User: A phenylalanine sits on one strand of my target, acylphosphatase from Bacillota. How do mutations in a nanobody fare against the surface around it?

Target: MVLRYHMLVSGLVQGVGFRYFVWQNALRLHLTGWVKNLDSGDVELEAEGPADQLDTFIKQVEKGSRFSRVEFVKVDAIEPTHSHSFEILN

Starting nanobody: QVQLVESGGALVQPGGSLRLSCAASGFTVSTNDMRWYRQAPGKEREWVAGMYVGINYPSYEDSVKGRFTISRDDARNTVYLQMNSLKPEDTAVYYCNVFIGKSYWGQGTQVTVSS

Here is the predicted structure of the unmutated complex.
Amino acid sequence: MVLRYHMLVSGLVQGVGFRYFVWQNALRLHLTGWVKNLDSGDVELEAEGPADQLDTFIKQVEKGSRFSRVEFVKVDAIEPTHSHSFEILN
Amino acid sequence: QVQLVESGGALVQPGGSLRLSCAASGFTVSTNDMRWYRQAPGKEREWVAGMYVGINYPSYEDSVKGRFTISRDDARNTVYLQMNSLKPEDTAVYYCNVFIGKSYWGQGTQVTVSS
Repeated sequence: MVLRYHMLVSGLVQGVGFRYFVWQNALRLHLTGWVKNLDSGDVELEAEGPADQLDTFIKQVEKGSRFSRVEFVKVDAIEPTHSHSFEILN
Repeated sequence: QVQLVESGGALVQPGGSLRLSCAASGFTVSTNDMRWYRQAPGKEREWVAGMYVGINYPSYEDSVKGRFTISRDDARNTVYLQMNSLKPEDTAVYYCNVFIGKSYWGQGTQVTVSS
């Protein structure tokens, strides 16, 4: 069963390679979607795939990359869009 | 005023169990994502478990999955962390967290697992 999550990530997450970290993990887990920086300093993303892989993905986002500090992750289920790639949008 | 107060930390032998509580005020736990973190001596604070209102299940850090369970009591406005099969590596100060415009943290509760 394919699920899609919208996630909002706050903390020291811009300018530290965090979007690339998210992209690498999404590809490793065969998830599709996108990630982008927001003007607020937060990172916004959507990820789509099997529930097991999304669980692992949330875990990795909460841990963050070596140079980031994740302070908050909001996760919401949304309708799948049947996307085919994972993109860094900005 | 948003406040979080953790309790239930104790000294326990390996293999033991503890239940931590996070009493919340100034907001409703049932409508906000709640998380547990821990900080071991000399280490940075790390995420342990999350309860996300937008999805049907909690998520856990690998080393605690299957041993720890996050839950909540909406009537008491309290979040729990049930910790089973405790190991010395679980020794840390445990914090709960909510984000409402910014992160709010409790004072933490000390869990010590000694062999």

Expert: Every effect on binding described here comes from computing the structure and its interface, not from an experiment. Numbering is sequential along each chain, not by an antibody scheme. Each mutant is compared with the template, the best design so far.

User: The starting nanobody has no reliable pose, so its contacts are unknown. What about asparagine 97 to glycine in CDR3?

Expert: This is predicted to be helpful, and the mutant becomes the template. Gly97 only grazes the target's Phe72, so removing the side chain may make room for that ring.

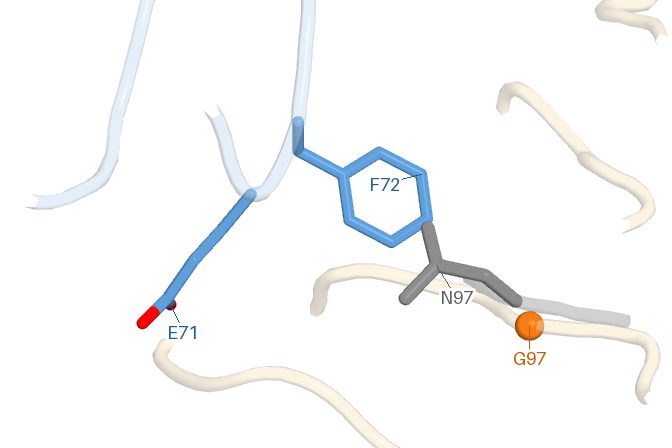
Asparagine 97 to glycine near target Glu71 and Phe72, with the old side chain gray, the new residue orange and the target blue. Dashes in these pictures mark polar contacts in a single prediction; some don't hold up in repeat predictions, and the text doesn't count them.

User: Next are arginine 35 to threonine in CDR1 and phenylalanine 99 to tyrosine in CDR3. Arg35 makes a salt bridge to target Glu62 and bonds to Glu71's backbone. Both touch Phe72, and Phe99 also touches Ser10.

Expert: The pair comes out far ahead in the prediction and is kept. Thr35 still meets Phe72, while Tyr99 adds packing against target Leu8 and a hydrogen bond to Asp42. The new hydroxyl plausibly helps, though neither mutation is isolated.

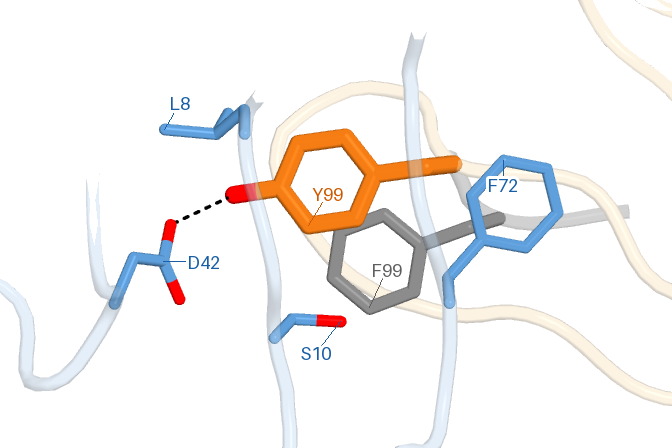
Phenylalanine 99 to tyrosine, with target Leu8, Ser10, Asp42 and Phe72.

User: And aspartate 33 to phenylalanine in CDR1, with tyrosine 57 to asparagine in CDR2? Asp33 touches target Phe72 and Lys74 and bonds to Val75's backbone; Tyr57 rests on target Asp55.

Expert: Together they are predicted to be very harmful, leaving no dependable pose. Phenylalanine cannot make that side-chain hydrogen bond, which may be part of the reason.

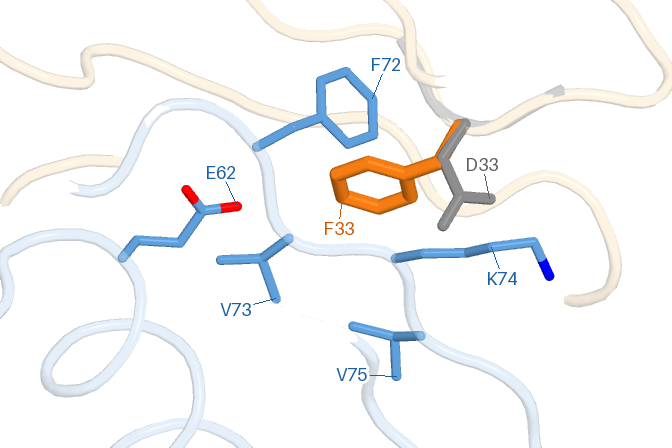
Aspartate 33 to phenylalanine, overlaid on the template's pose, by target Phe72 through Val75.

User: What about threonine 35 to arginine with serine 103 to asparagine in CDR3? Thr35 touches target Phe72, and Ser103 bonds to Ser10.

Expert: The prediction puts this mutant far behind. Arg35 regains the salt bridge to target Glu62 and bonds to Val73's backbone, while Asn103 bonds to Glu71. These attractive-looking contacts do not explain the drop.

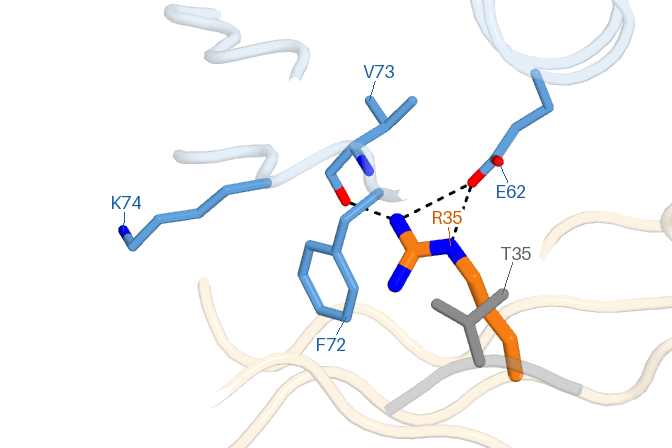
Threonine 35 to arginine, with target Glu62, Phe72, Val73 and Lys74.

User: In CDR2, Tyr52 lies against target Ile58 and Val75 and bonds to Glu62, while Gly54 brushes Val75 through Ala77. What of tyrosine 52 to proline with glycine 54 to serine?

Expert: They are predicted to do great harm, and the pose becomes uncertain. Proline removes the aromatic ring, and either mutation could distort the loop.

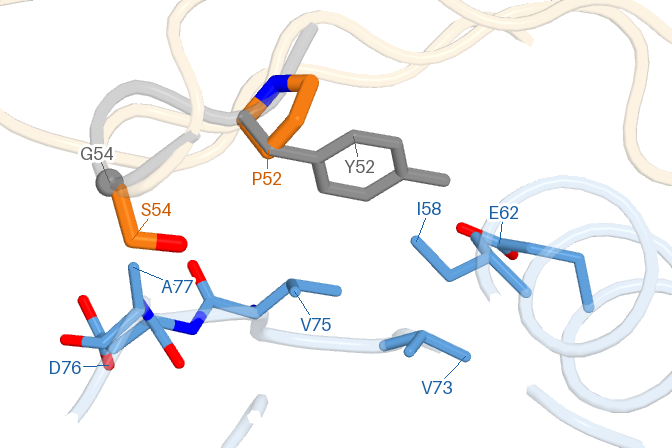
Tyrosine 52 to proline and glycine 54 to serine, overlaid on the template's pose, near target Ile58, Glu62 and Val75.

User: With those same Tyr52 contacts, and Ser103 bonded to target Ser10, how about tyrosine 52 to phenylalanine plus serine 103 to threonine?

Expert: This comes out far behind in the prediction, without a trustworthy pose. Losing the hydroxyl that reaches target Glu62 may matter, but so may the threonine.

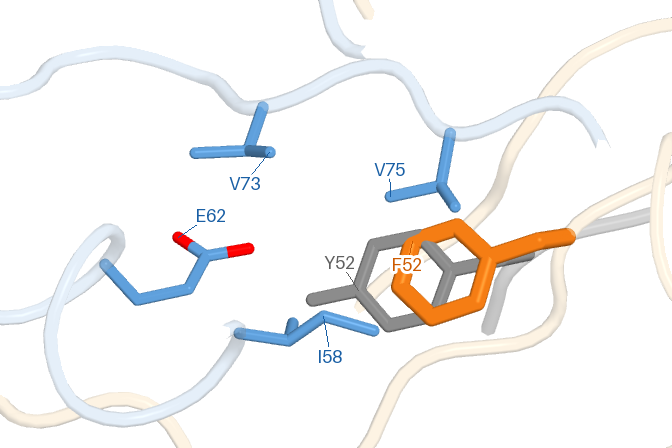
Tyrosine 52 to phenylalanine, with target Ile58, Glu62, Val73 and Val75.

User: Suppose serine 103 to threonine, at that Ser10 contact, comes with valine 53 to alanine, a CDR2 position with no steady contact?

Expert: The combination is predicted to be very harmful. Thr103 keeps the bond to target Ser10 and adds packing on Glu71 and Phe72, while Ala53 stays clear. The contacts offer no explanation.

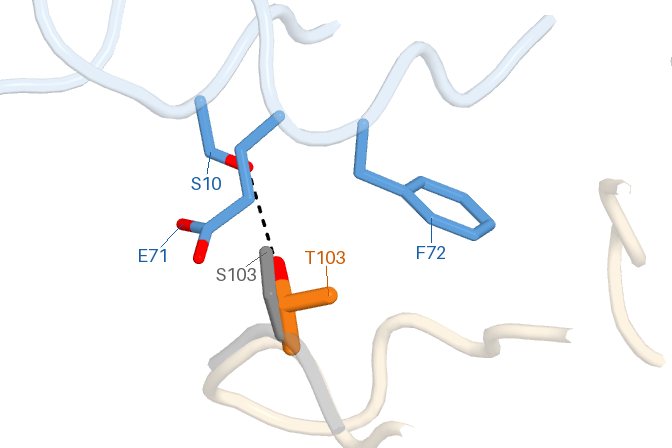
Serine 103 to threonine, with target Ser10, Glu71 and Phe72.

User: Tyr99 touches target Leu8, Ser10 and Phe72 and bonds to Asp42. What does tyrosine 99 to valine do?

Expert: It falls far behind in the prediction. Val99 reaches only Phe72, and the binder's Thr35 and Ser103 lose contacts too. Valine is probably too short to span these strands, and it has no hydroxyl.

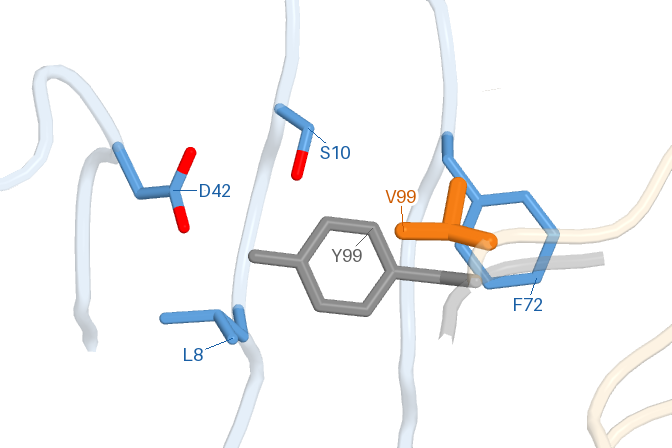
Tyrosine 99 to valine, with target Leu8, Ser10, Asp42 and Phe72.

User: How about aspartate 33 to glutamine with tyrosine 57 to leucine? Asp33 meets target Phe72, Lys74 and Val75's backbone, and Tyr57 meets Asp55.

Expert: The mutant comes out ahead in the prediction and becomes the template. Gln33 bonds to the backbone of both target Val73 and Val75; Leu57 has no steady contact. The binder's Ser59 gains a bond to target Asp55, while Tyr52 loses Ile58 and Glu62. An amide, both donor and acceptor, may suit an exposed strand edge, though the credit cannot be divided.

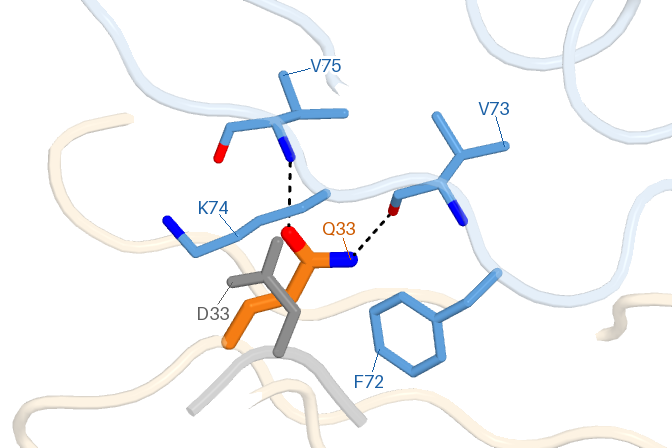
Aspartate 33 to glutamine, with target Phe72 through Val75.

User: What if CDR2's Ser59, bonded to target Asp55, changes: serine 59 to histidine?

Expert: That is predicted to be harmful. His59 keeps the bond and adds packing on target Asp55 and Ile58, so lost contacts are not the cause. Its bulk may fit poorly against the helix.

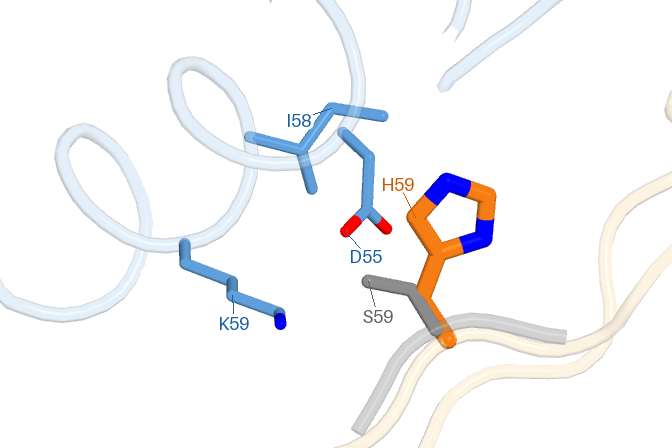
Serine 59 to histidine, with target Asp55, Ile58 and Lys59.

User: And tyrosine 52 to asparagine with serine 59 to arginine? Tyr52 now touches only target Val75, and Ser59 bonds to Asp55.

Expert: The prediction leaves this pair far behind, with no reliable pose. Losing the ring could be responsible, as could placing a long, positive side chain near target Lys59.

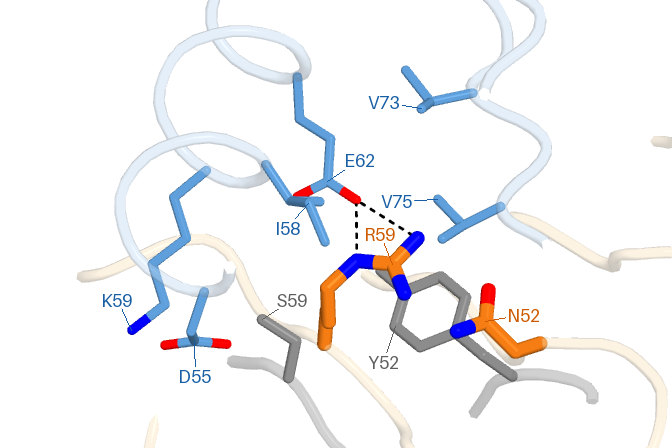
Tyrosine 52 to asparagine and serine 59 to arginine, near target Asp55, Ile58, Lys59, Glu62 and Val75.

User: CDR2's Pro58 makes no steady contact. What about proline 58 to threonine?

Expert: It is predicted to be helpful and is carried forward. Thr58 also stays off the target, but Tyr52 recovers target Ile58 and Glu62, and Gln33 gains Phe72. The binder's Trp47 and Ser59 lose hydrogen bonds. Freeing the backbone from proline may let the loop settle better.

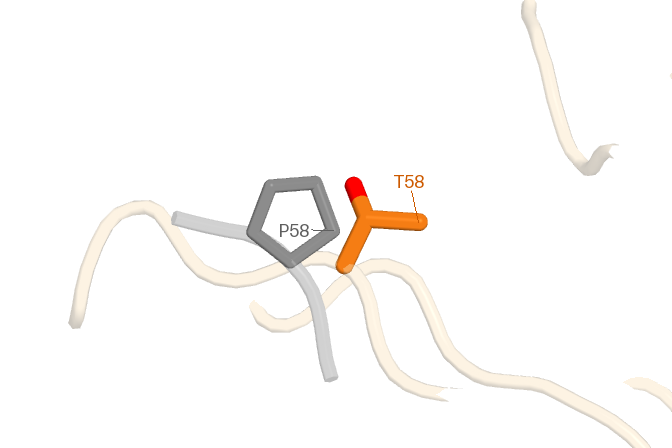
Proline 58 to threonine, with no target residue close enough to draw.

User: Gln33 touches target Phe72 and Lys74 and bonds to the Val73 and Val75 backbone. How does glutamine 33 to asparagine fare?

Expert: It comes out behind in the prediction. Asn33 keeps Phe72 and the Val75 bond but loses Val73 and Lys74, probably because it is one carbon shorter.

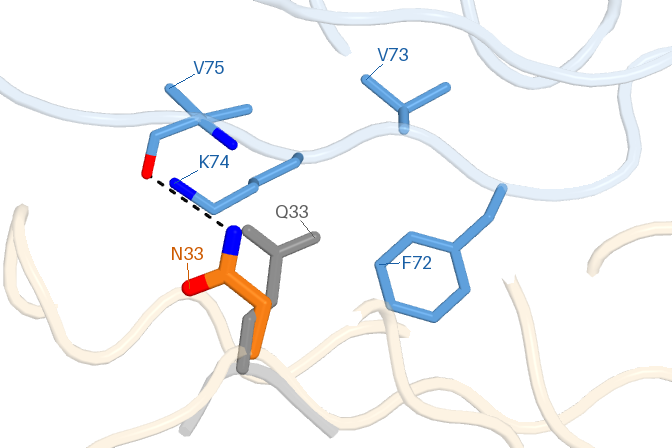
Glutamine 33 to asparagine, with target Phe72 through Val75.

User: What about leucine 57 to methionine with glycine 97 to leucine? Leu57 now rests on target Asp55, and Gly97 grazes Phe72.

Expert: Together they are predicted to be harmful. Met57 keeps Asp55, and Leu97 presses on Phe72, but the binder's Thr35 loses that ring, and Tyr99 and Ser103 also lose contacts. Leucine may crowd the space glycine leaves open, although it is not tested alone.

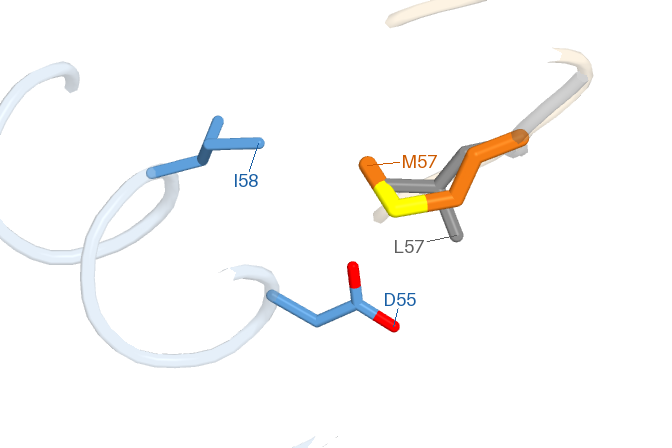
Leucine 57 to methionine, with target Asp55 and Ile58.

User: And glutamine 33 to phenylalanine alone, where Gln33 contacts target Phe72 through Val75?

Expert: This is predicted to be very harmful, and no convincing pose remains. The strand edge apparently needs a hydrogen-bonding partner, which a bulky nonpolar ring cannot supply.

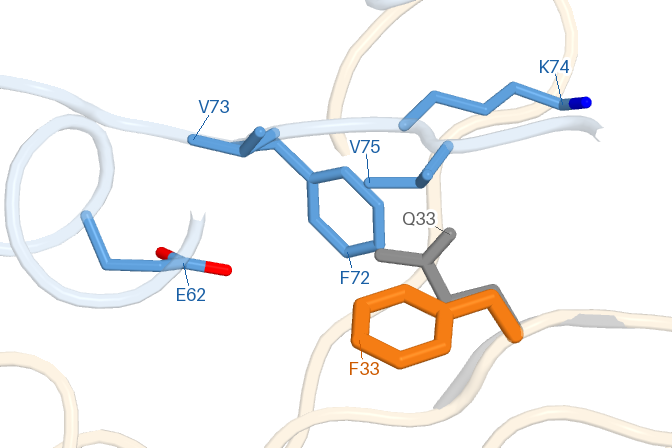
Glutamine 33 to phenylalanine, overlaid on the template's pose, by target Phe72 through Val75.

User: What of tyrosine 52 to phenylalanine with tyrosine 99 to phenylalanine? Tyr52 touches target Ile58 and Val75 and bonds to Glu62; Tyr99 touches Leu8, Phe72 and Lys74 and bonds to Asp42.

Expert: The mutant comes out far behind in the prediction. Both rings keep their packing, but both bonds to the target's acids vanish, suggesting that at least one hydroxyl matters greatly.

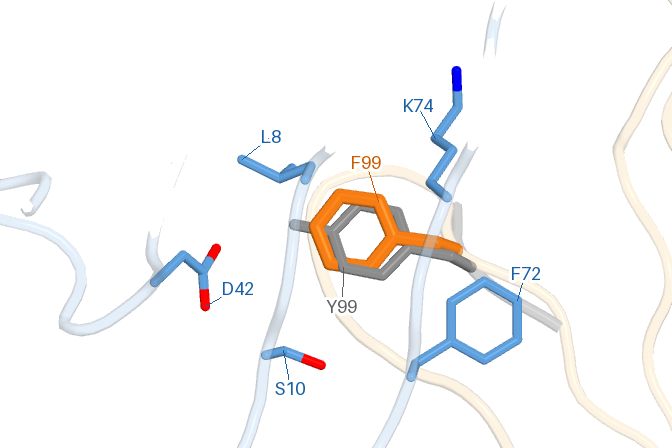
Tyrosine 99 to phenylalanine, with target Leu8, Ser10, Asp42, Phe72 and Lys74.

User: Which design is best overall?

Expert: The template carrying Gln33, Thr35, Leu57, Thr58, Gly97 and Tyr99 is far ahead of the start in the prediction, with a confidently modelled interface.

Final nanobody: QVQLVESGGALVQPGGSLRLSCAASGFTVSTNQMTWYRQAPGKEREWVAGMYVGINLTSYEDSVKGRFTISRDDARNTVYLQMNSLKPEDTAVYYCGVYIGKSYWGQGTQVTVSS

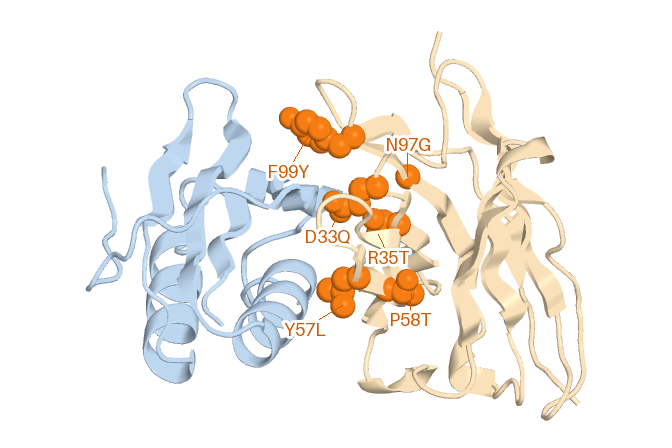
The final complex, target pale blue and binder pale orange, with side chains that differ from the start as orange spheres.

User: So what does this target want from a binder?

Expert: The predictions favor surrounding target Phe72 with the binder's Gln33, Thr35, Tyr99, Ser103 and Trp105, with glycine at 97 apparently leaving room. Position 33 does best with an amide long enough to reach the backbone of both target Val73 and Val75. Tyrosines suit 52 and 99, each packing on hydrophobic residues while bonding to a target acid, Glu62 and Asp42 respectively.

Untested positions also contribute in the model: the binder's Ile55 lies along target Val75 through Ala77, its Tyr37 and Trp47 meet target Glu62, and its Asp62 pairs with target Lys59.

The predictions disfavor phenylalanine at binder position 33, valine at 99, histidine at 59, proline at 58 and removing both tyrosine hydroxyls. Arginine at 35 and replacements for Ser103 also look unpromising, though they are judged only alongside other mutations.